A tyrosine sits on one helix of the target, a DUF7344 domain-containing protein from Halobacteria, offering a binder both a ring to lean on and a hydroxyl for hydrogen bonds. Nearby lie a proline-rich loop and a helical stretch rich in alanine and glycine.

The target sequence: MDDESEQPDAGNDLQRSADDYTRDARPPPVEILEMEFVYEALAHPRRRYLCYSLLSSSHWTLTELATKLVAWERDIPEEDVDEVNRNEMYVSLYHAHVPKLVELDIVEYENGGEKVVVADTNAPQVLAALEGAGASIDASQETHAQNDYEQE

The starting design, a 71-residue minibinder: SRARAILEEVIREFARENGDPEVVREYRRLMEQLFDILVAPQADKLSERAIRFLIDLVSSHVRQYIARRRQ

Co-folded model of the target and the binder:
Amino acid sequence: MDDESEQPDAGNDLQRSADDYTRDARPPPVEILEMEFVYEALAHPRRRYLCYSLLSSSHWTLTELATKLVAWERDIPEEDVDEVNRNEMYVSLYHAHVPKLVELDIVEYENGGEKVVVADTNAPQVLAALEGAGASIDASQETHAQNDYEQE
Amino acid sequence: SRARAILEEVIREFARENGDPEVVREYRRLMEQLFDILVAPQADKLSERAIRFLIDLVSSHVRQYIARRRQ
């Protein structure tokens, strides 16, 4: 018996578990498989609200989105958002959340990164999921979820 | 784990609403499979509310799938 065959901690499973191909591996239904990018996109509350904003307009500046998200997170009017909080949110969107949505082909950057626009490829399925499954999610209930942060 | 406890609660809620054991068994199988693919890889970084949102999204899609196949 050779104990050296055991792997140490599976720190390599940041994105998935070793159970992805279990013996019970009848594939999931094709129509649900196509939604994997939707779940990845909508896991973070900031990305959920960003995508919710896309229901109102197909394009936003990052400054506009940062203002909207701070207002949503803090349950304050957009006119009350201060520059420090706006800039901190801008940095979070620019470095973490918009790049994830670009990777998933849900949005694109325009104007050298100043604007975010809907990408017709995958945005429709994400927006439909927000309307269908999460329609009852109240923005005020999400503001109590500031400890719901995941990837930042 | 917390995420699996939430999953089990959602499955039990479905079972209380539906009296057909075959439907409940299929729902559980799909929910567990899809939870492992769609929710579990992210769950340790998510709050309880975020996990419940994703599980409810899985449930919505599984219910639609089962309903379509039973027509």

The binder meets that tyrosine, Tyr39, and its surroundings with its second and third helices and the loop between them. Each variant makes one change to the running best, initially the starting design. All structures and binding outcomes here are computed predictions, and none has been measured.

Is the interaction likely to be reinforced by H61I? The binder's His61, on helix 3, rests against the target's Ile32, Met35 and Tyr39 and hydrogen-bonds to the tyrosine.

No, it is predicted to be badly undermined. The variant cannot be placed reliably on the target, so there are no new contacts to read. Isoleucine has neither a flat ring nor side-chain hydrogen bonding, and either could be missed.

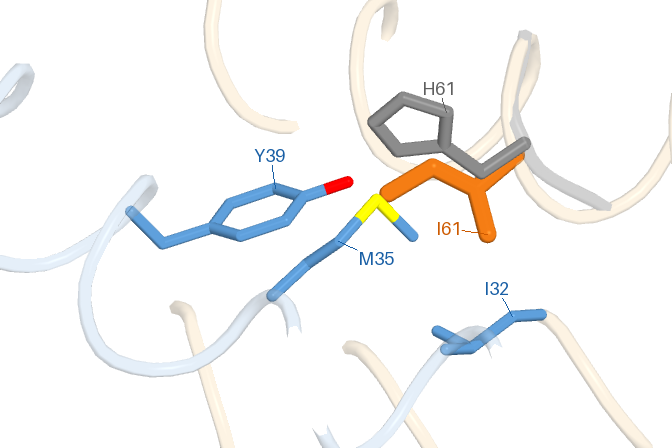
H61I laid onto the earlier design's pose, with the old side chain in gray, the new one in orange and the target's Ile32, Met35 and Tyr39 in blue. Throughout, dashed lines are the polar contacts of just the one model drawn; the text follows the consensus of the predictions, so the two can differ.

Is there any binding benefit from R29K? The binder's Arg29, on helix 2, lies against the target's Arg26, although both are positively charged.

None: it is a predicted liability. Lys29 finds no lasting partner, and the binder's Gln33 loses its packing against the target's Pro28. Arginines can stack their flat ends despite their like charges, so lysine may keep the repulsion while giving up the stacking.

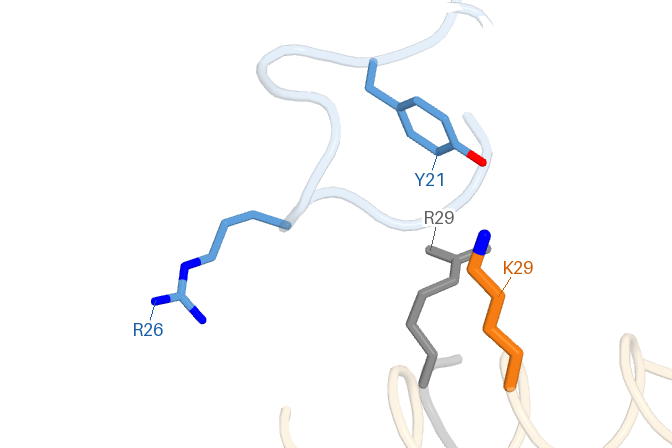
R29K, shown with the target's Tyr21 and Arg26.

Is L38N worth making? Leu38, on the binder's helix 2, presses against the target's Glu36 and Tyr39.

Probably not, as binding is predicted to fall steeply. No trustworthy bound arrangement emerges. Asparagine is shorter and far more polar than leucine, and presumably makes a poor cover for the tyrosine ring.

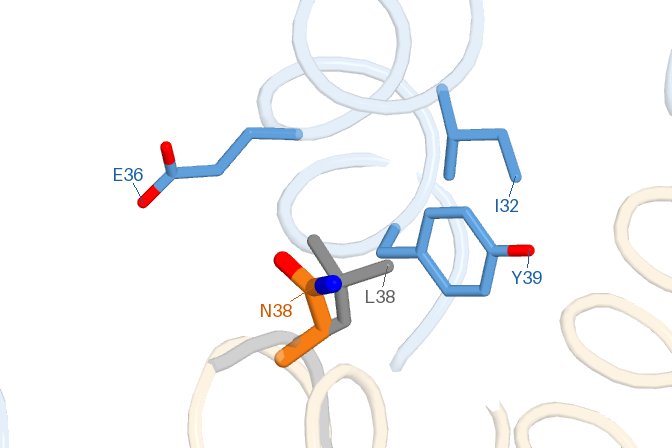
L38N laid onto the earlier design's pose, with the target's Ile32, Glu36 and Tyr39.

Relative to the running best, is the S60F variant a tighter or a looser binder? Ser60, on the binder's helix 3, has no consistent contact with the target.

Much tighter, by prediction, and S60F is carried forward. Phe60 settles onto the target's Gly132, although the binder's Tyr65 lets go of the target's Ile32. Glycine has no side chain and leaves the helix backbone exposed, a surface that a broad ring probably covers well.

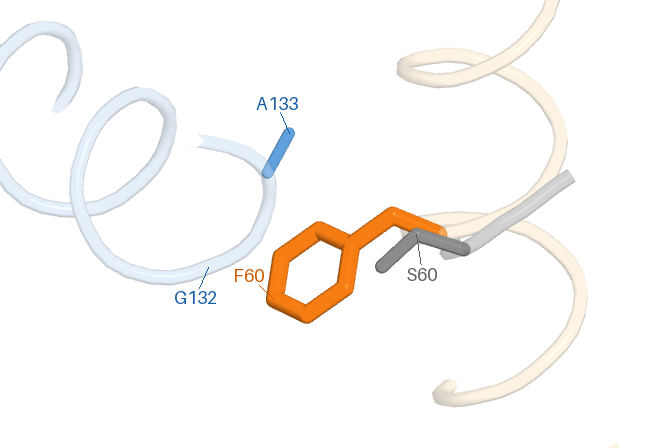
S60F, shown with the target's Gly132 and Ala133.

Is the F60D variant better, worse or the same for binding? It replaces the binder's new ring over the target's Gly132 with aspartate.

Far worse, the prediction says. Asp60 holds no steady contact, and the binder shifts, bringing its Leu34 against the target's Pro28. A short, charged side chain probably prefers water to this nonpolar patch.

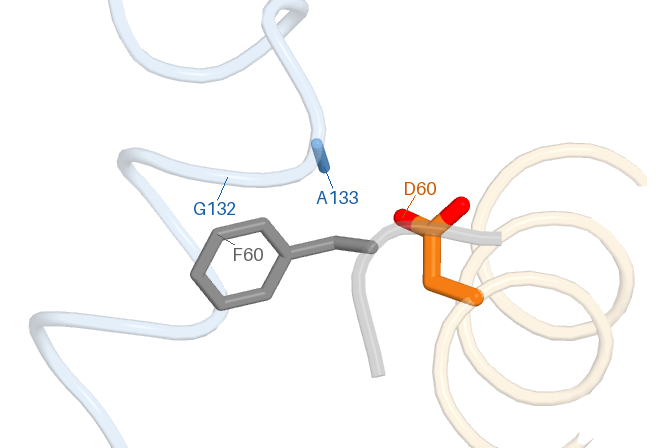
F60D, shown with the target's Gly132 and Ala133.

Should F60N be considered a gain-of-binding change? Here the binder's Phe60, which covers the target's Gly132, becomes a neutral amide.

No, the predicted loss is large. Asn60 only grazes the target's Ala133, though the binder's Tyr65 regains the target's Ile32. Since asparagine is uncharged, charge alone seems unlikely to explain the aspartate result. Both side chains may be too short and polar.

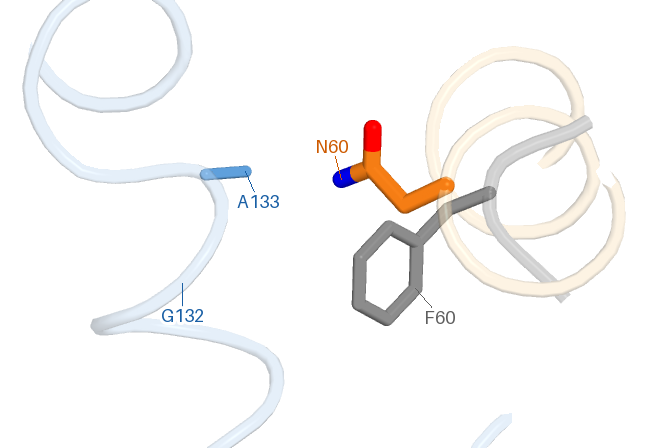
F60N, shown with the target's Gly132 and Ala133.

Is L54P likely to reinforce the interaction? Leu54, in the binder's helix 3, sits against the target's Ala43.

No, it is expected to weaken it severely. Pro54 just brushes the target's Tyr39 and the binder moves, its Leu46 leaving the target's Ala43 as its Tyr65 reaches the target's Ile32. Proline lacks the backbone hydrogen that a helix uses for bonding, so it probably distorts helix 3 as well as removing a nonpolar contact.

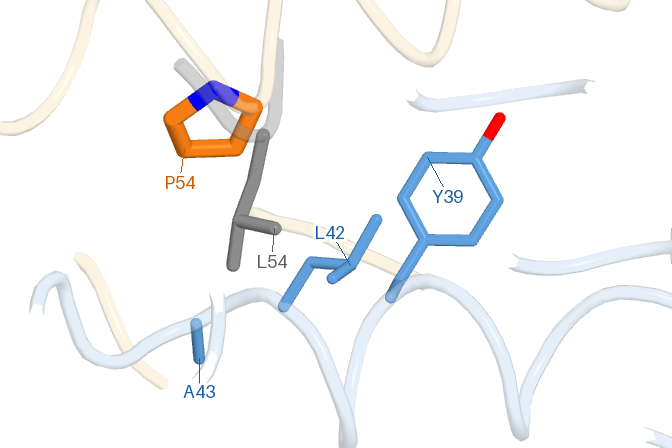
L54P, shown with the target's Tyr39, Leu42 and Ala43.

Does H61L bring any binding benefit? It puts leucine where the binder's histidine touches the target's Ile32 and Met35 and hydrogen-bonds to Tyr39.

None: it is a serious predicted liability, and the complex has no dependable pose. Leucine suits a helix better than isoleucine does, which suggests that the trouble with both is the missing ring or hydrogen bond.

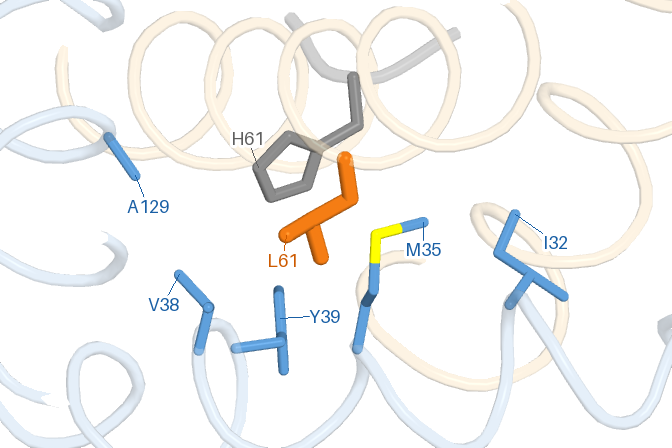
H61L, shown with the target's Ile32, Met35, Val38, Tyr39 and Ala129.

Would Q33F be worth it? Gln33, on the binder's helix 2, hydrogen-bonds to the backbone of the target's Arg26 and rests on Pro28 in the same loop.

Probably not, since a large drop in binding is predicted. Phe33 reaches the target's Tyr21, Pro28 and Leu33, but the binder's Ile37 loses Pro28, and its Arg69 replaces Arg29 as the like charge near the target's Arg26. The added packing apparently cannot repay the lost hydrogen bond and the disturbance around it.

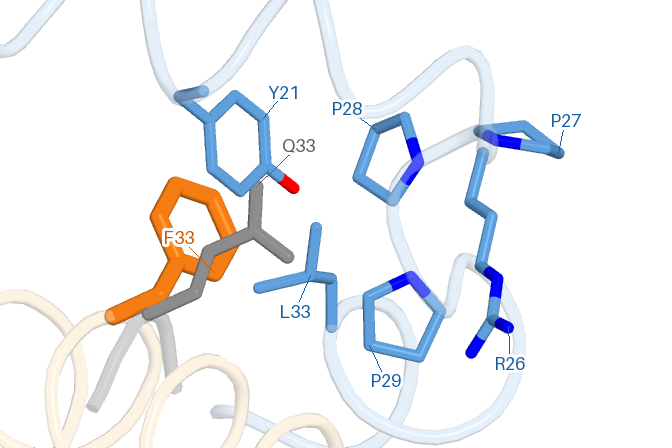
Q33F, shown with the target's Tyr21, Arg26, Pro27, Pro28, Pro29 and Leu33.

Does F60Q make a tighter or a looser binder than the running best? Glutamine takes the place of the binder's ring on the target's Gly132.

Looser, as modelled. Gln60 still reaches Gly132, and the binder's Arg49 picks up the target's Gln141. The loss is smaller than with aspartate or asparagine, suggesting that reach helps here and a broad nonpolar face helps more.

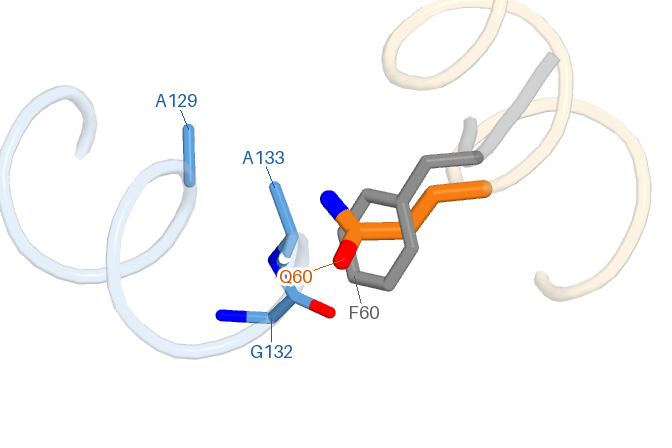
F60Q, shown with the target's Ala129, Gly132 and Ala133.

Is the L38M variant better, worse or the same? The binder's Leu38, lying against the target's Glu36 and Tyr39, becomes a longer, unbranched nonpolar residue.

Its predicted binding is far worse. Met38 keeps both partners and adds the target's Ile32 and Leu33. Elsewhere, the binder's Leu34, Ser47 and Tyr65 gain interactions, while its Leu46 loses the target's Ala43. These contacts do not explain so large a fall, though leucine's compact, branched shape may matter.

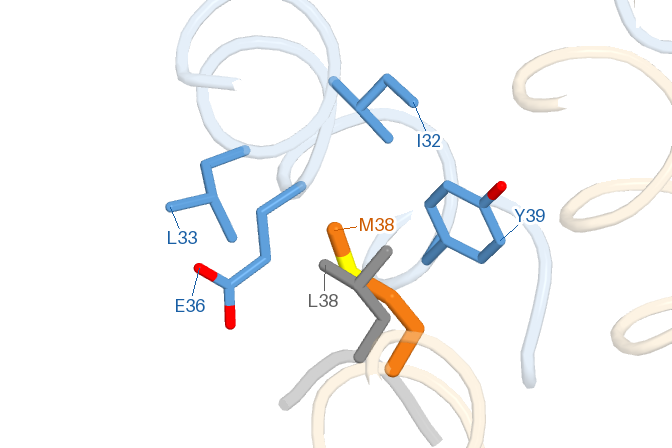
L38M, shown with the target's Ile32, Leu33, Glu36 and Tyr39.

Does R49A count as a gain-of-binding change? Arg49, early in the binder's helix 3, only skims the target's Ser140.

Yes, it gains predicted binding and joins S60F in the running best. Ala49 makes marginal contact with the target's Asp148, and the binder's Tyr65 returns to the target's Ile32. With so little direct contact, the benefit is probably indirect, perhaps because alanine steadies the start of the helix.

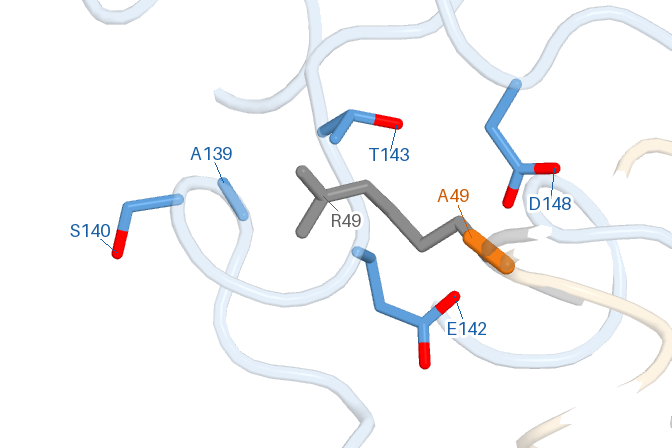
R49A, shown with the target's Ala139, Ser140, Glu142, Thr143 and Asp148.

Is the interaction likely to be strengthened by L46H? Leu46, in the binder's connecting loop, leans on the target's Ala43.

No, it is predicted to weaken. His46 keeps Ala43 and adds the target's His44, while the pose shifts and the binder's Gln42 also meets Ala43. A polar ring may be a poorer partner than leucine for alanine's methyl group.

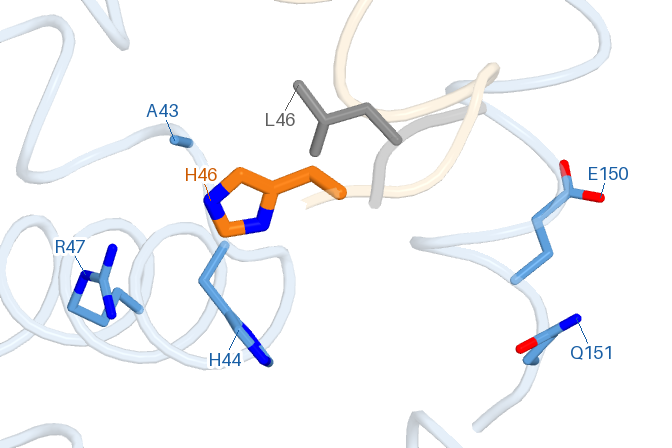
L46H, shown with the target's Ala43, His44, Arg47, Glu150 and Gln151.

Is there any benefit from H61L now that the binder carries R49A? Its His61 still nestles among the target's Ile32, Met35 and Tyr39, hydrogen bond included.

None: the predicted cost is heavy, and again no reliable complex emerges. Whatever alanine contributes further along the binder's helix, it does not seem to make the histidine dispensable.

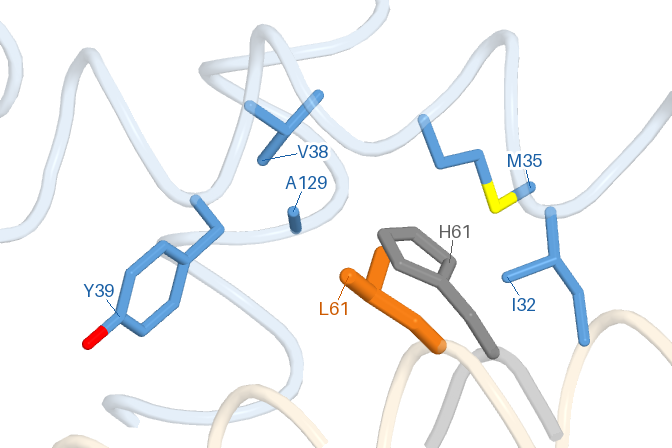
H61L in the design carrying R49A, shown with the target's Ile32, Met35, Val38, Tyr39 and Ala129.

Is E26Q worth adopting? In the running best, Glu26 on the binder's helix 2 forms a salt bridge with the target's Arg26.

Probably not, because binding is predicted to fall sharply. Gln26 keeps no stable contact, the binder's Arg29 stops packing against Arg26, and its Tyr65 loses the target's Ile32. Glutamine is nearly the same shape as glutamate, so the negative charge is probably what holds the target's arginine in place.

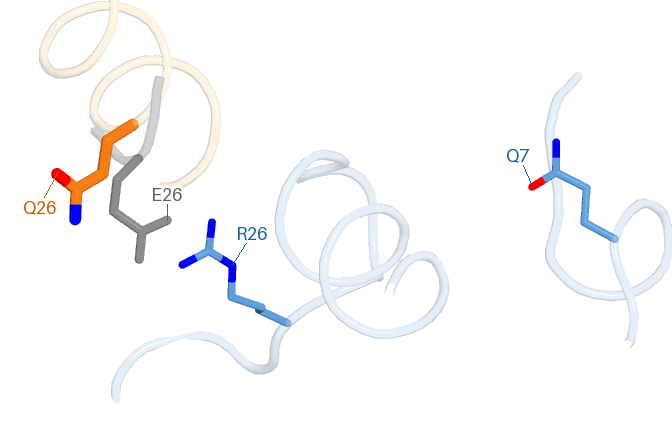
E26Q, shown with the target's Gln7 and Arg26.

Compared with the running best, does the V58I variant bind more tightly or more loosely? Val58, on the binder's helix 3, touches the target's Tyr39 and makes a backbone hydrogen bond to it.

Much more loosely, by prediction. Ile58 keeps both interactions, but the binder shifts, and its Glu26, Ile37 and Leu46 lose the target's Arg26, Leu33 and Ala43, respectively. One extra carbon in a snug spot may be enough to lever distant contacts apart.

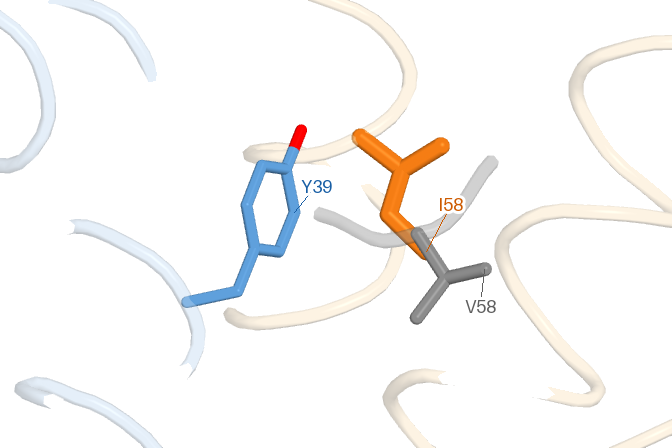
V58I, shown with the target's Tyr39.

Is the F60I variant better, worse or the same as the running best? It swaps the binder's aromatic ring on the target's Gly132 for a branched nonpolar side chain.

Worse, as computed. Ile60 meets the target's Ala133 instead, while the binder's Leu57 and Tyr65 lose the target's Ala129 and Ile32, respectively. Being nonpolar seems insufficient, and a flat ring probably fits over the glycine better.

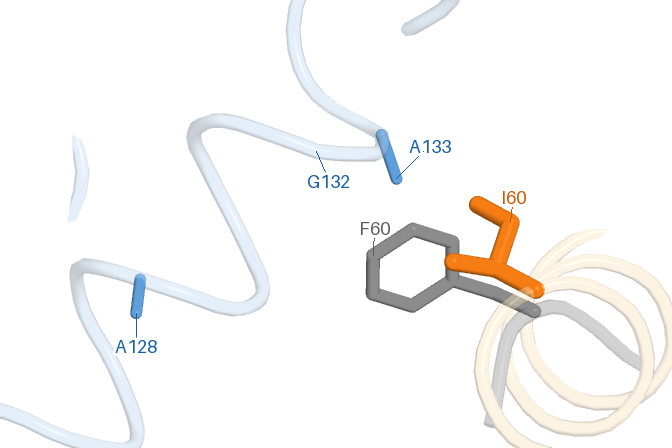
F60I, shown with the target's Ala128, Gly132 and Ala133.

The best design overall carries S60F and R49A, and is predicted to bind far better than the starting design, with a confidently modelled interface.

Its sequence: SRARAILEEVIREFARENGDPEVVREYRRLMEQLFDILVAPQADKLSEAAIRFLIDLVSFHVRQYIARRRQ

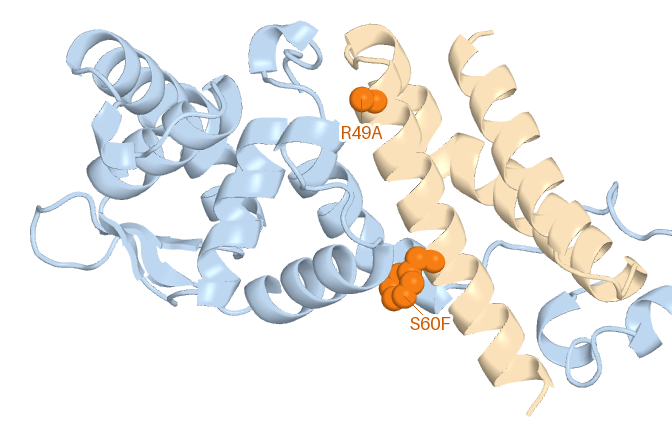
The final complex, with the target in pale blue, the binder in pale orange and the changed side chains, Ala49 and Phe60, as orange spheres.

So what does this target want from a binder? The predictions favor a close fit around its Tyr39, built from the binder's Leu38, Leu54, Leu57, Val58 and His61. They favor histidine's hydrogen-bonding ring at position 61 over leucine or isoleucine, and even the conservative swaps to methionine at 38 and isoleucine at 58 carry large predicted costs.

Around that core, they favor a flat aromatic side chain at binder position 60 to cover the target's Gly132, leucine at 46 against the target's Ala43, and alanine over arginine at 49. At the target's proline-rich loop, they favor specific polar partners for its Arg26: a negative charge at binder position 26, arginine over lysine at 29, and glutamine at 33 to hydrogen-bond to the backbone.

The predictions argue against proline at binder position 54, short polar side chains at 38 or 60, and trading a hydrogen bond for nonpolar bulk. They also caution against chasing extra contacts, since the changes at binder positions 33 and 46, like methionine at 38, touch more of the target yet are expected to bind it less well.